Editing a minibinder against a DUF995 domain

The target is a DUF995 domain-containing protein from Methylovirgula sp. 4M-Z18.

Target sequence: MATAVAAIVPTAMAAQSETAKALAGKPLTGSELTQLYRNRTWIWDHGGGYFAAKDNTFNAWSGKGSSASYGEGVWFTASGGRLCFDAEWHSAQGNAPALTCFSHREKNGVIYQRREPAGAWYIFKHARVKHDDAYLKLQLGDRVAGHIPRIKERLASN

Starting binder sequence: SLSRPLTPEERAEQRELRREFERAYRRYRRRNDDEHIARAYLHIRRRLSAPGASRRETREAVRLFFEQIGE

Modelled complex:
């Protein structure tokens, strides 16, 4: 159960050895993090998560076909440039909560990110955005709501 | 995370963590009524009762909640 949940959030894809550069920067503030994530869907492989600004709800789905799962919970910011979401995930194997946090630091217009607690630092957004920056996976609007009812129905029928 | 029974020590720690969590939220509620905090509270309360929840993640979720409410 926890293994399937851990696999549904994007992993680090950035260049190696960004740790020194990230640590030389400063953590993003809660306001900066909110600006970055609010009302956007983080698109990941076979799924995504939506960060609602109105009420700080987090809704997500992940996986293909009969192995798809959905998550419902909350998102919030924390010290150290952290963006977190804590959601209960529902799958064919059952339900479990998962807390997922990413740290963000900025130096010279570059935003570095890592998955907590042990992920490597990578460039999330170059100072001049590149077409393959992970930042571009944050897309305006709720791109999750259309998927969740079908997954709920499938899980209820099984 | 592994879905296994908690040891007696782990159960005792979980009960104390829940008591601290509930006390902190009650203090917050005396002067505050923020809906997103209430939603977070309900989610974490549910996590504290979930048999499949990671003990490490649960402690961290509670700590982050305390940070959000100024505890």
């Amino acid at each position: 159960m926890a293994t399937a949940v851990a696999a549904i959030v994007p992993t680090a894809m950035a260049a190696q050895s960004e740790t020194a550069k990230a640590l030389a920067g400063k953590p993003l503030t809660g306001s900066e993090l909110t600006q970055l994530y609010r009302n956007r869907t983080w698109i990941w492989d076979h799924g995504g998560g939506y960060f609602a600004a109105k009420d700080n709800t987090f809704n997500a789905w992940s996986g293909k076909g009969s192995s798809a799962s959905y998550g419902e919970g909350v998102w919030f910011t924390a010290s150290g440039g952290r963006l977190c979401f804590d959601a209960e995930w529902h799958s064919a194997q059952g339900n479990a909560p998962a807390l997922t946090c990413f740290s963000h630091r900025e130096k010279n217009g570059v935003i570095y990110q890592r998955r907590e607690p042990a992920g490597a630092w990578y460039i999330f957004k170059h100072a001049r955005v590149k077409h393959d920056d992970a930042y571009l996976k944050l897309q305006l609007g709720d791109r999750v709501a259309g998927h969740i009812p079908r997954i709920k129905e499938r899980l209820a029928s099984n | 995370s592994l879905s296994r029974p908690l040891t007696p020590e782990e159960r005792a720690e979980q009960r104390e963590l829940r008591r601290e969590f509930e006390r902190a939220y009650r203090r917050y509620r005396r002067r505050n009524d923020d809906e997103h905090i209430a939603r977070a509270y309900l989610h974490i309360r549910r996590r504290l009762s979930a048999p499949g929840a990671s003990r490490r993640e649960t402690r961290e979720a509670v700590r982050l909640f305390f940070e959000q409410i100024g505890e």

All structures and effects on binding described here are computed predictions, plausible at best, and none has been measured.

The first step makes two edits to the binder, H36Q and G52S, and the modelled interface improves. In the second helix, Q36 rests against target N56 much as the histidine did. In the loop after that helix, G52 had no lasting contact, whereas S52 hydrogen bonds to the backbone of target N95 and lies against A96. This new attachment is a plausible source of the gain, though the edits are not tested separately. The variant becomes the reference, the design on which later edits are made and against which they are judged.

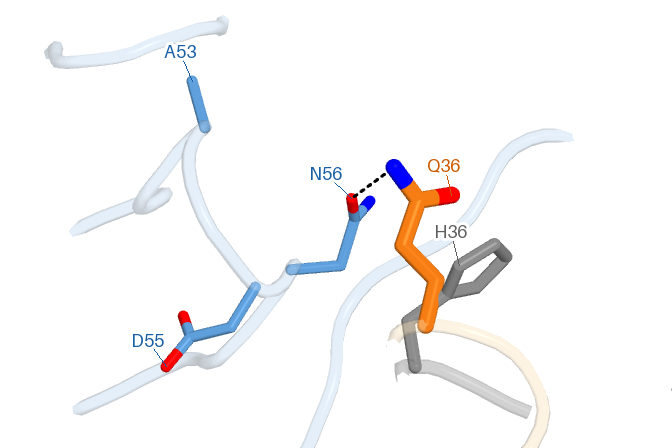
H36Q beside target A53, D55 and N56, with the old side chain in gray, the new one in orange and the target's residues in blue. Each close-up shows one of several predicted models, with close polar atoms joined by dashes; the text goes by what most predictions agree on, which may be fewer bonds.

The next step, E60A in the binder's third helix, is predicted to weaken binding greatly. E60 forms a salt bridge with target R82 and leans on L99. Alanine has neither the charge nor the reach to do the same, which probably explains why the binder can no longer be placed reliably. The reference keeps E60.

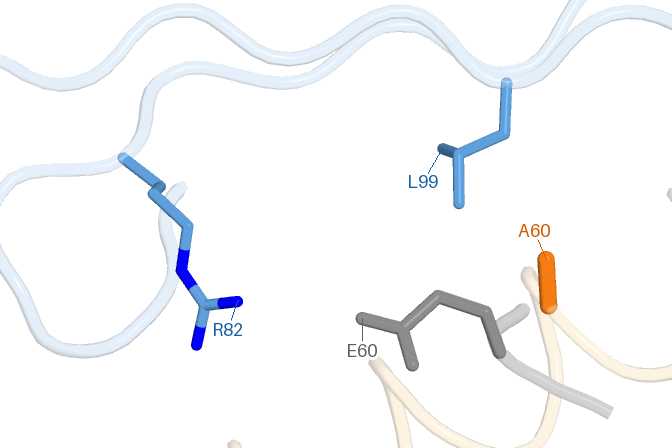
E60A with target R82 and L99.

With R47Y, the modelled interface deteriorates sharply. Binder R47 pairs with target D86 and lies against P97. A tyrosine ring could in principle cover a proline, but it offers the aspartate no positive charge. No dependable binding mode emerges, and the edit is dropped.

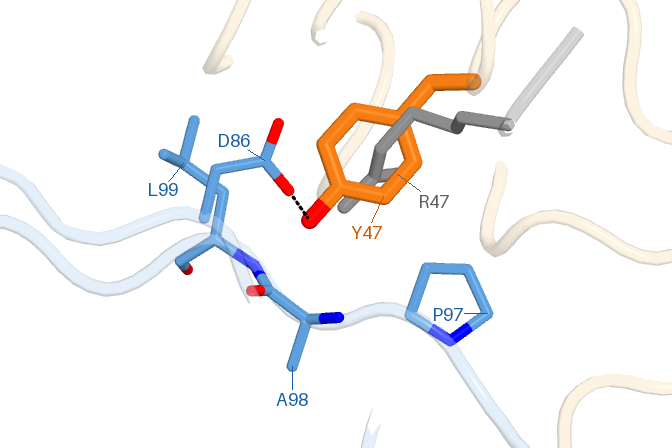
R47Y with target D86, P97, A98 and L99.

R46L, at the adjacent binder position, comes out far behind in the prediction. The arginine's one steady contact is a salt bridge with target E88, which leucine cannot form. The placement of the binder becomes uncertain, suggesting that this exposed charge pair matters a good deal. R46 stays.

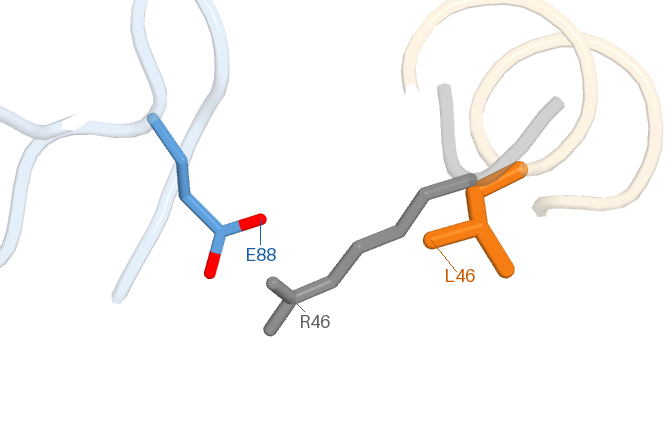
R46L near target E88, with the variant superimposed on the reference pose.

Editing the binder's loop with S52R and A53R is predicted to impair binding severely. In the reference, these two small residues sit against target N95, A96 and P97. Long, charged side chains may not fit so close to the target, but the variant has no trustworthy pose in which to check, and either edit could be responsible. Both are discarded.

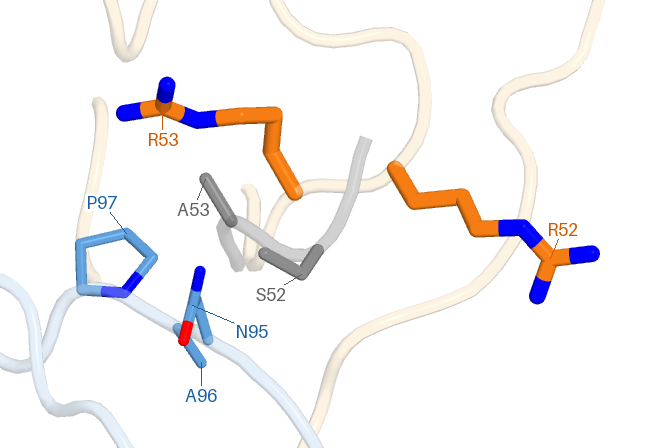
S52R and A53R near target N95, A96 and P97, with the variant superimposed on the reference pose.

A50Q, in the same loop, is predicted to strengthen binding. The alanine made no persistent contact, while the longer glutamine reaches target P97, already flanked by binder R47 and A53. The gain appears to come from covering more of the proline's nonpolar ring without adding charge. Q50 enters the reference.

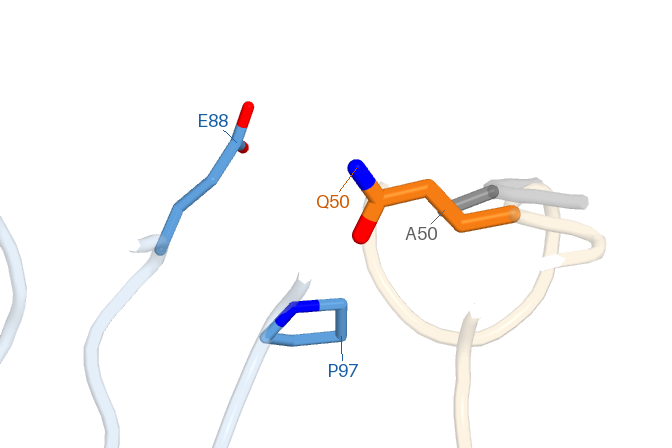
A50Q with target E88 and P97.

The pair R39H and S52H comes out behind in the prediction. Binder H39 retains the arginine's contact with target D55, including a hydrogen bond to its backbone, but no longer reaches T57 or V74. H52 loses both of the serine's contacts, with target N95 and A96. Binder E67 settles more closely on target S79, evidently too little to compensate. Either histidine could account for the decline, and neither is kept.

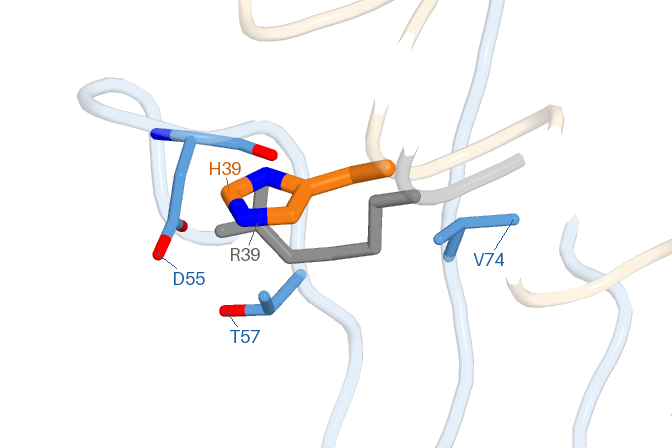
R39H with target D55, T57 and V74.

When E57D and E60R are made together, the modelled interface deteriorates badly. Binder E57 touches target L99 and hydrogen bonds to its backbone, a bond that the shorter aspartate may struggle to make. R60 replaces the acidic partner of target R82 with a like charge. The reversal is the more obvious suspect, given the result of E60A, but the pose is too uncertain to apportion the loss. The reference is unchanged.

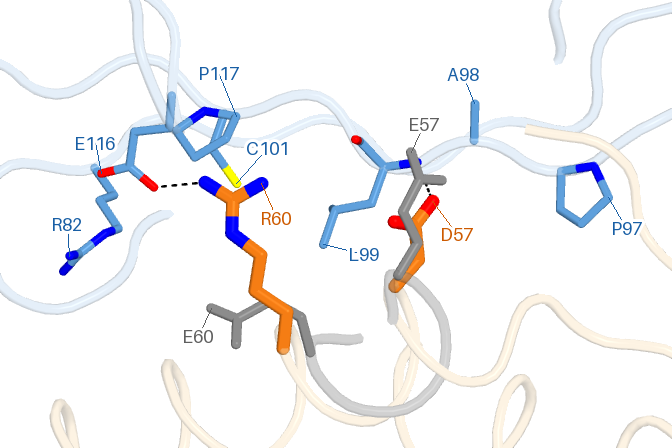
E57D and E60R with target R82, P97, A98, L99, C101, E116 and P117.

A step combining S1D, R47E and E67T is predicted to weaken binding substantially. Binder S1 has no stable contact with the target. R47E, however, turns the partner of target D86 into another acid, and E67T removes a glutamate that pairs with target R82 and hydrogen bonds to both the side chain and backbone of S79. With two salt bridges given up at once and no credible pose, the individual costs are unknown. All three edits are set aside.

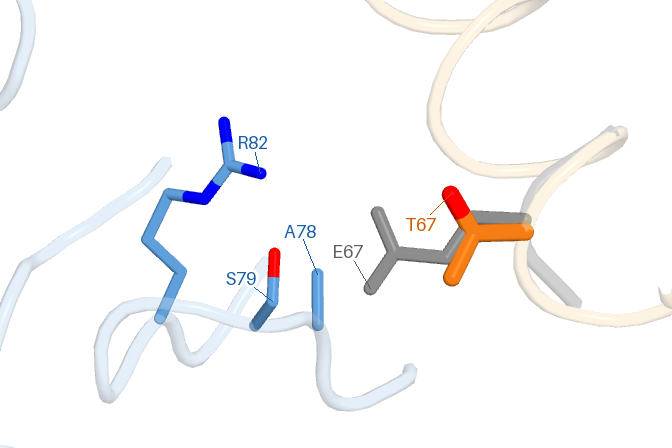
E67T near target A78, S79 and R82, with the variant superimposed on the reference pose.

H43R comes out far behind in the prediction. Binder H43 hydrogen bonds to the side chain and backbone of target D86 and fits against D86 and A87. Arginine would seem well suited to this acidic neighborhood, yet the complex is no longer modelled with confidence. The histidine's hydrogen bonds may be missed, but the contacts give no firm explanation. The edit is not adopted.

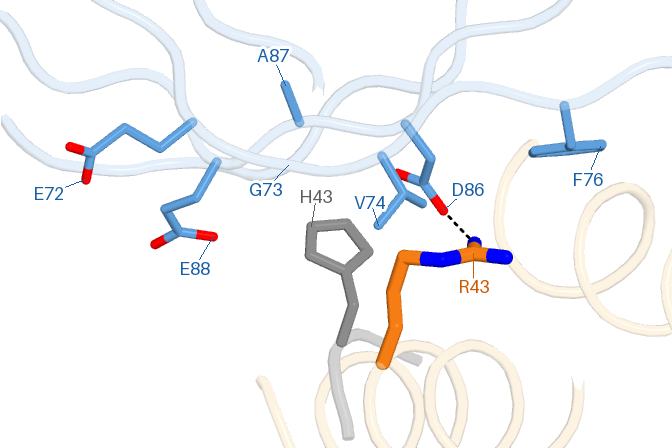
H43R with target E72, G73, V74, F76, D86, A87 and E88.

R47K together with R56E is predicted to impair binding heavily. Lysine preserves the charge facing target D86, but lacks the flat guanidinium group with which arginine can make paired hydrogen bonds. Binder R56 has no regular partner on the target, although reversing its charge could act indirectly. The binder finds no convincing position, and this step cannot separate the two effects. The reference retains both arginines.

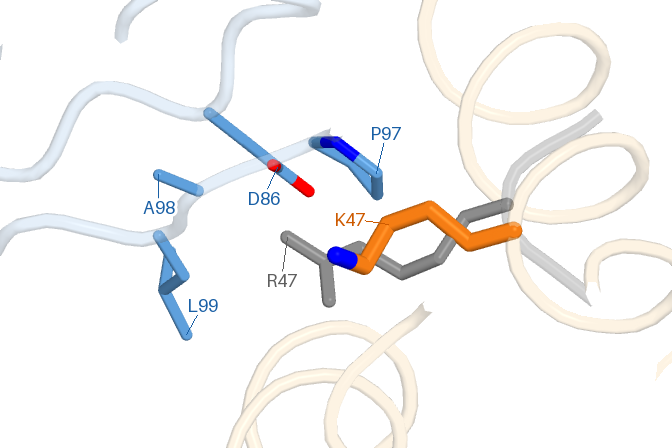
R47K near target D86, P97, A98 and L99, with the variant superimposed on the reference pose.

With Q36H and A53F, the modelled interface deteriorates markedly. The first edit restores the histidine that touched target N56 in the starting binder. The second puts a large ring where a methyl group met target P97. Since H36 was accommodated before, crowding at binder position 53 is the likelier cause, though no reliable pose is available to confirm it. Neither edit is carried forward.

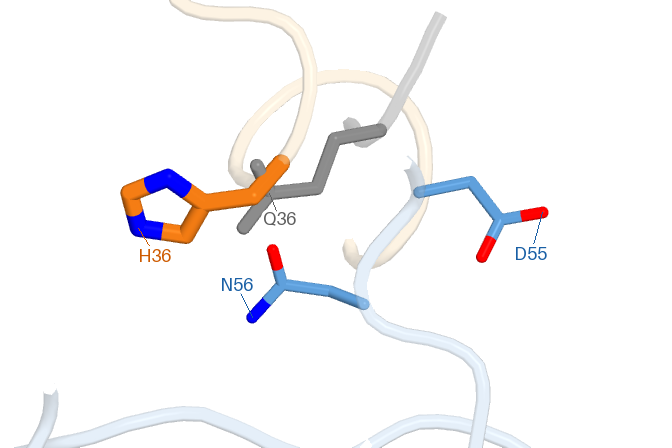
Q36H with target D55 and N56.

The combination of A40I, H43R and R56A is predicted to improve binding. Binder A40 only grazed target V74, whereas I40 packs against F76, a natural partner for a branched hydrophobic side chain. R43 gives up the histidine's hydrogen bonds but forms salt bridges with both D86 and E88 of the target and lies along V74. Binder Q68 moves from target F76 to a hydrogen bond with the backbone of T77, and A56, like R56, stays clear of the target.

Because H43R alone fared so poorly, its effect evidently depends on the accompanying edits. I40, about one helical turn away, may steady the helix in a position from which the arginine can reach both acids, but an indirect effect of R56A cannot be excluded. All three edits pass into the reference.

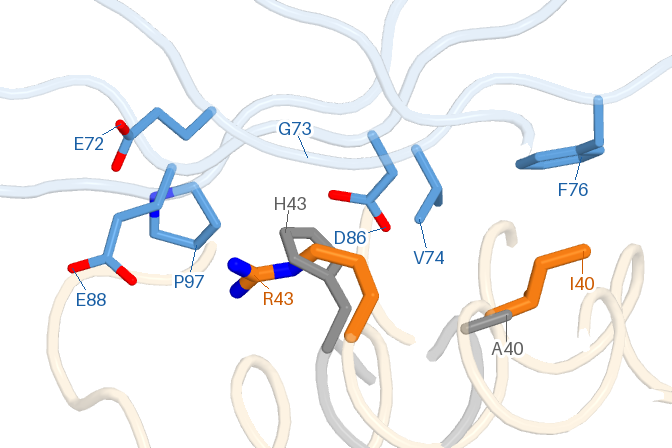
H43R and A40I with target E72, G73, V74, F76, D86, E88 and P97.

Applying Q36H, R63A and E67H gives a variant that comes out far behind in the prediction. Like the glutamine, binder H36 hydrogen bonds to target N56, and it adds contacts with K54 and D55, including a bond to the K54 backbone. A63 removes a positive charge close to target R82, which should in principle help. H67, however, only rests against target A78 and S79, without the glutamate's hydrogen bonds to S79 or its salt bridge with R82. Elsewhere, binder I40 gains target V74, while R47 and S52 lose their hold on the target's N95 to P97 stretch. These losses presumably outweigh the gains, although no single edit can be blamed. The reference stands.

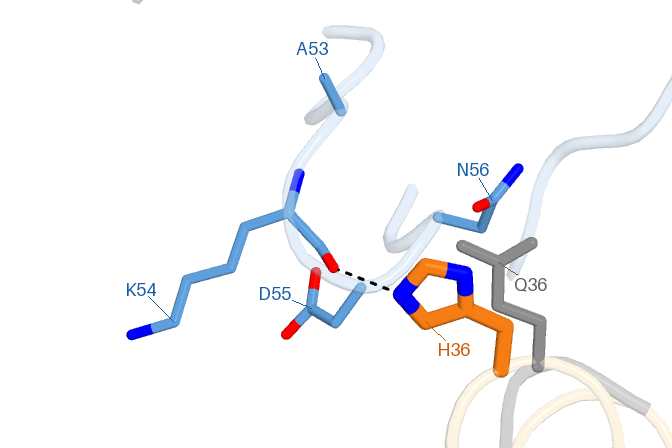
Q36H with target A53, K54, D55 and N56.

R47K, now on its own, is predicted to weaken binding drastically. The arginine's contacts with target D86 and P97 give way to an undetermined pose, even though the charge is conserved. Along with the tyrosine and glutamate variants, this suggests that the site needs the shape and hydrogen bonding of arginine as well as its charge. R47 remains.

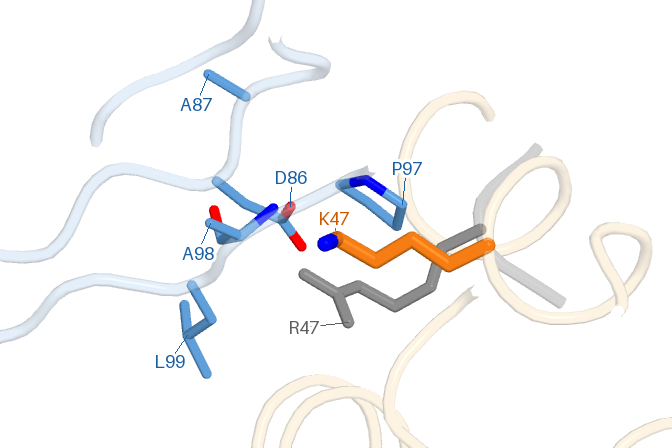
R47K near target D86, A87, P97, A98 and L99, with the variant superimposed on the reference pose.

E60H with L64M is predicted to impair binding considerably. Binder H60 still touches target L99, but has only a hydrogen bond to R82 in place of the salt bridge. M64 keeps the leucine's contact with target F76 and extends to A78, R82, C84, L99 and C101. Again binder I40 gains target V74, while R47 loses P97 and S52 loses N95 and A96. The missing acid fits the earlier results at position 60, but methionine might also displace the binder, so its wider packing cannot be assumed to help. Both edits are left out.

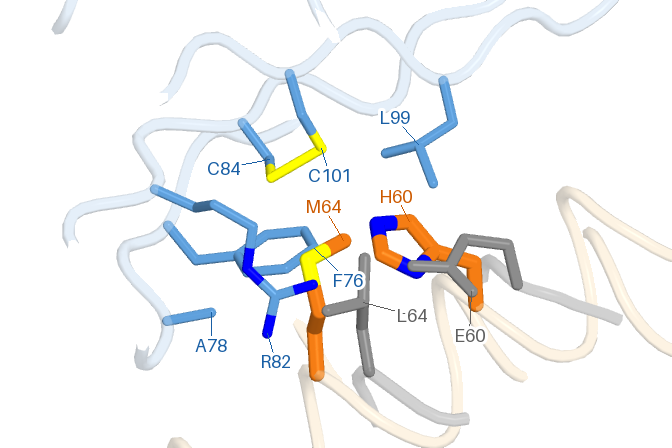
L64M and E60H with target F76, A78, R82, C84, L99 and C101.

The best design overall carries H36Q, A40I, H43R, A50Q, G52S and R56A. It comes out far ahead of the starting binder in the prediction, and its interface is modelled with confidence.

Final binder sequence: SLSRPLTPEERAEQRELRREFERAYRRYRRRNDDEQIARIYLRIRRRLSQPSASRAETREAVRLFFEQIGE

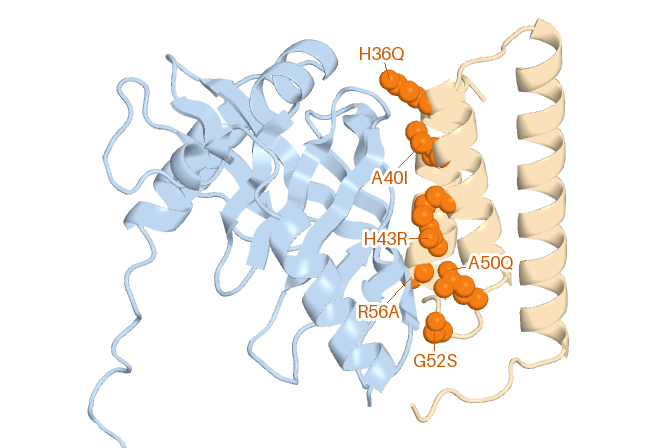
The whole final complex, with the target in pale blue, the binder in pale orange and the side chains that differ from the start as orange spheres.

The predictions favor a binder that answers two oppositely charged patches on the target's strands. Target D86 and E88 are met by arginines at binder positions 46 and 47, and by R43 when I40 and A56 accompany it. Target R82 is met by glutamates at 60 and 67, the latter also bonding to S79. Between these patches, hydrophobic I40 and L64 cover target F76. At the edges, binder Q36 and R39 meet target N56 and D55, while E57 and Q68 hydrogen bond to the backbone at target L99 and T77. Along target N95 to P97, the favored loop has glutamine at 50, serine at 52 and alanine at 53.

The predictions argue against removing or reversing the paired charges, and even against lysine at 47. They also suggest avoiding bulky residues at 52 and 53, though these were tried only alongside other edits. Extra contacts are not expected to help when they come at the price of a salt bridge to target R82 and the loop's hold on N95 and A96.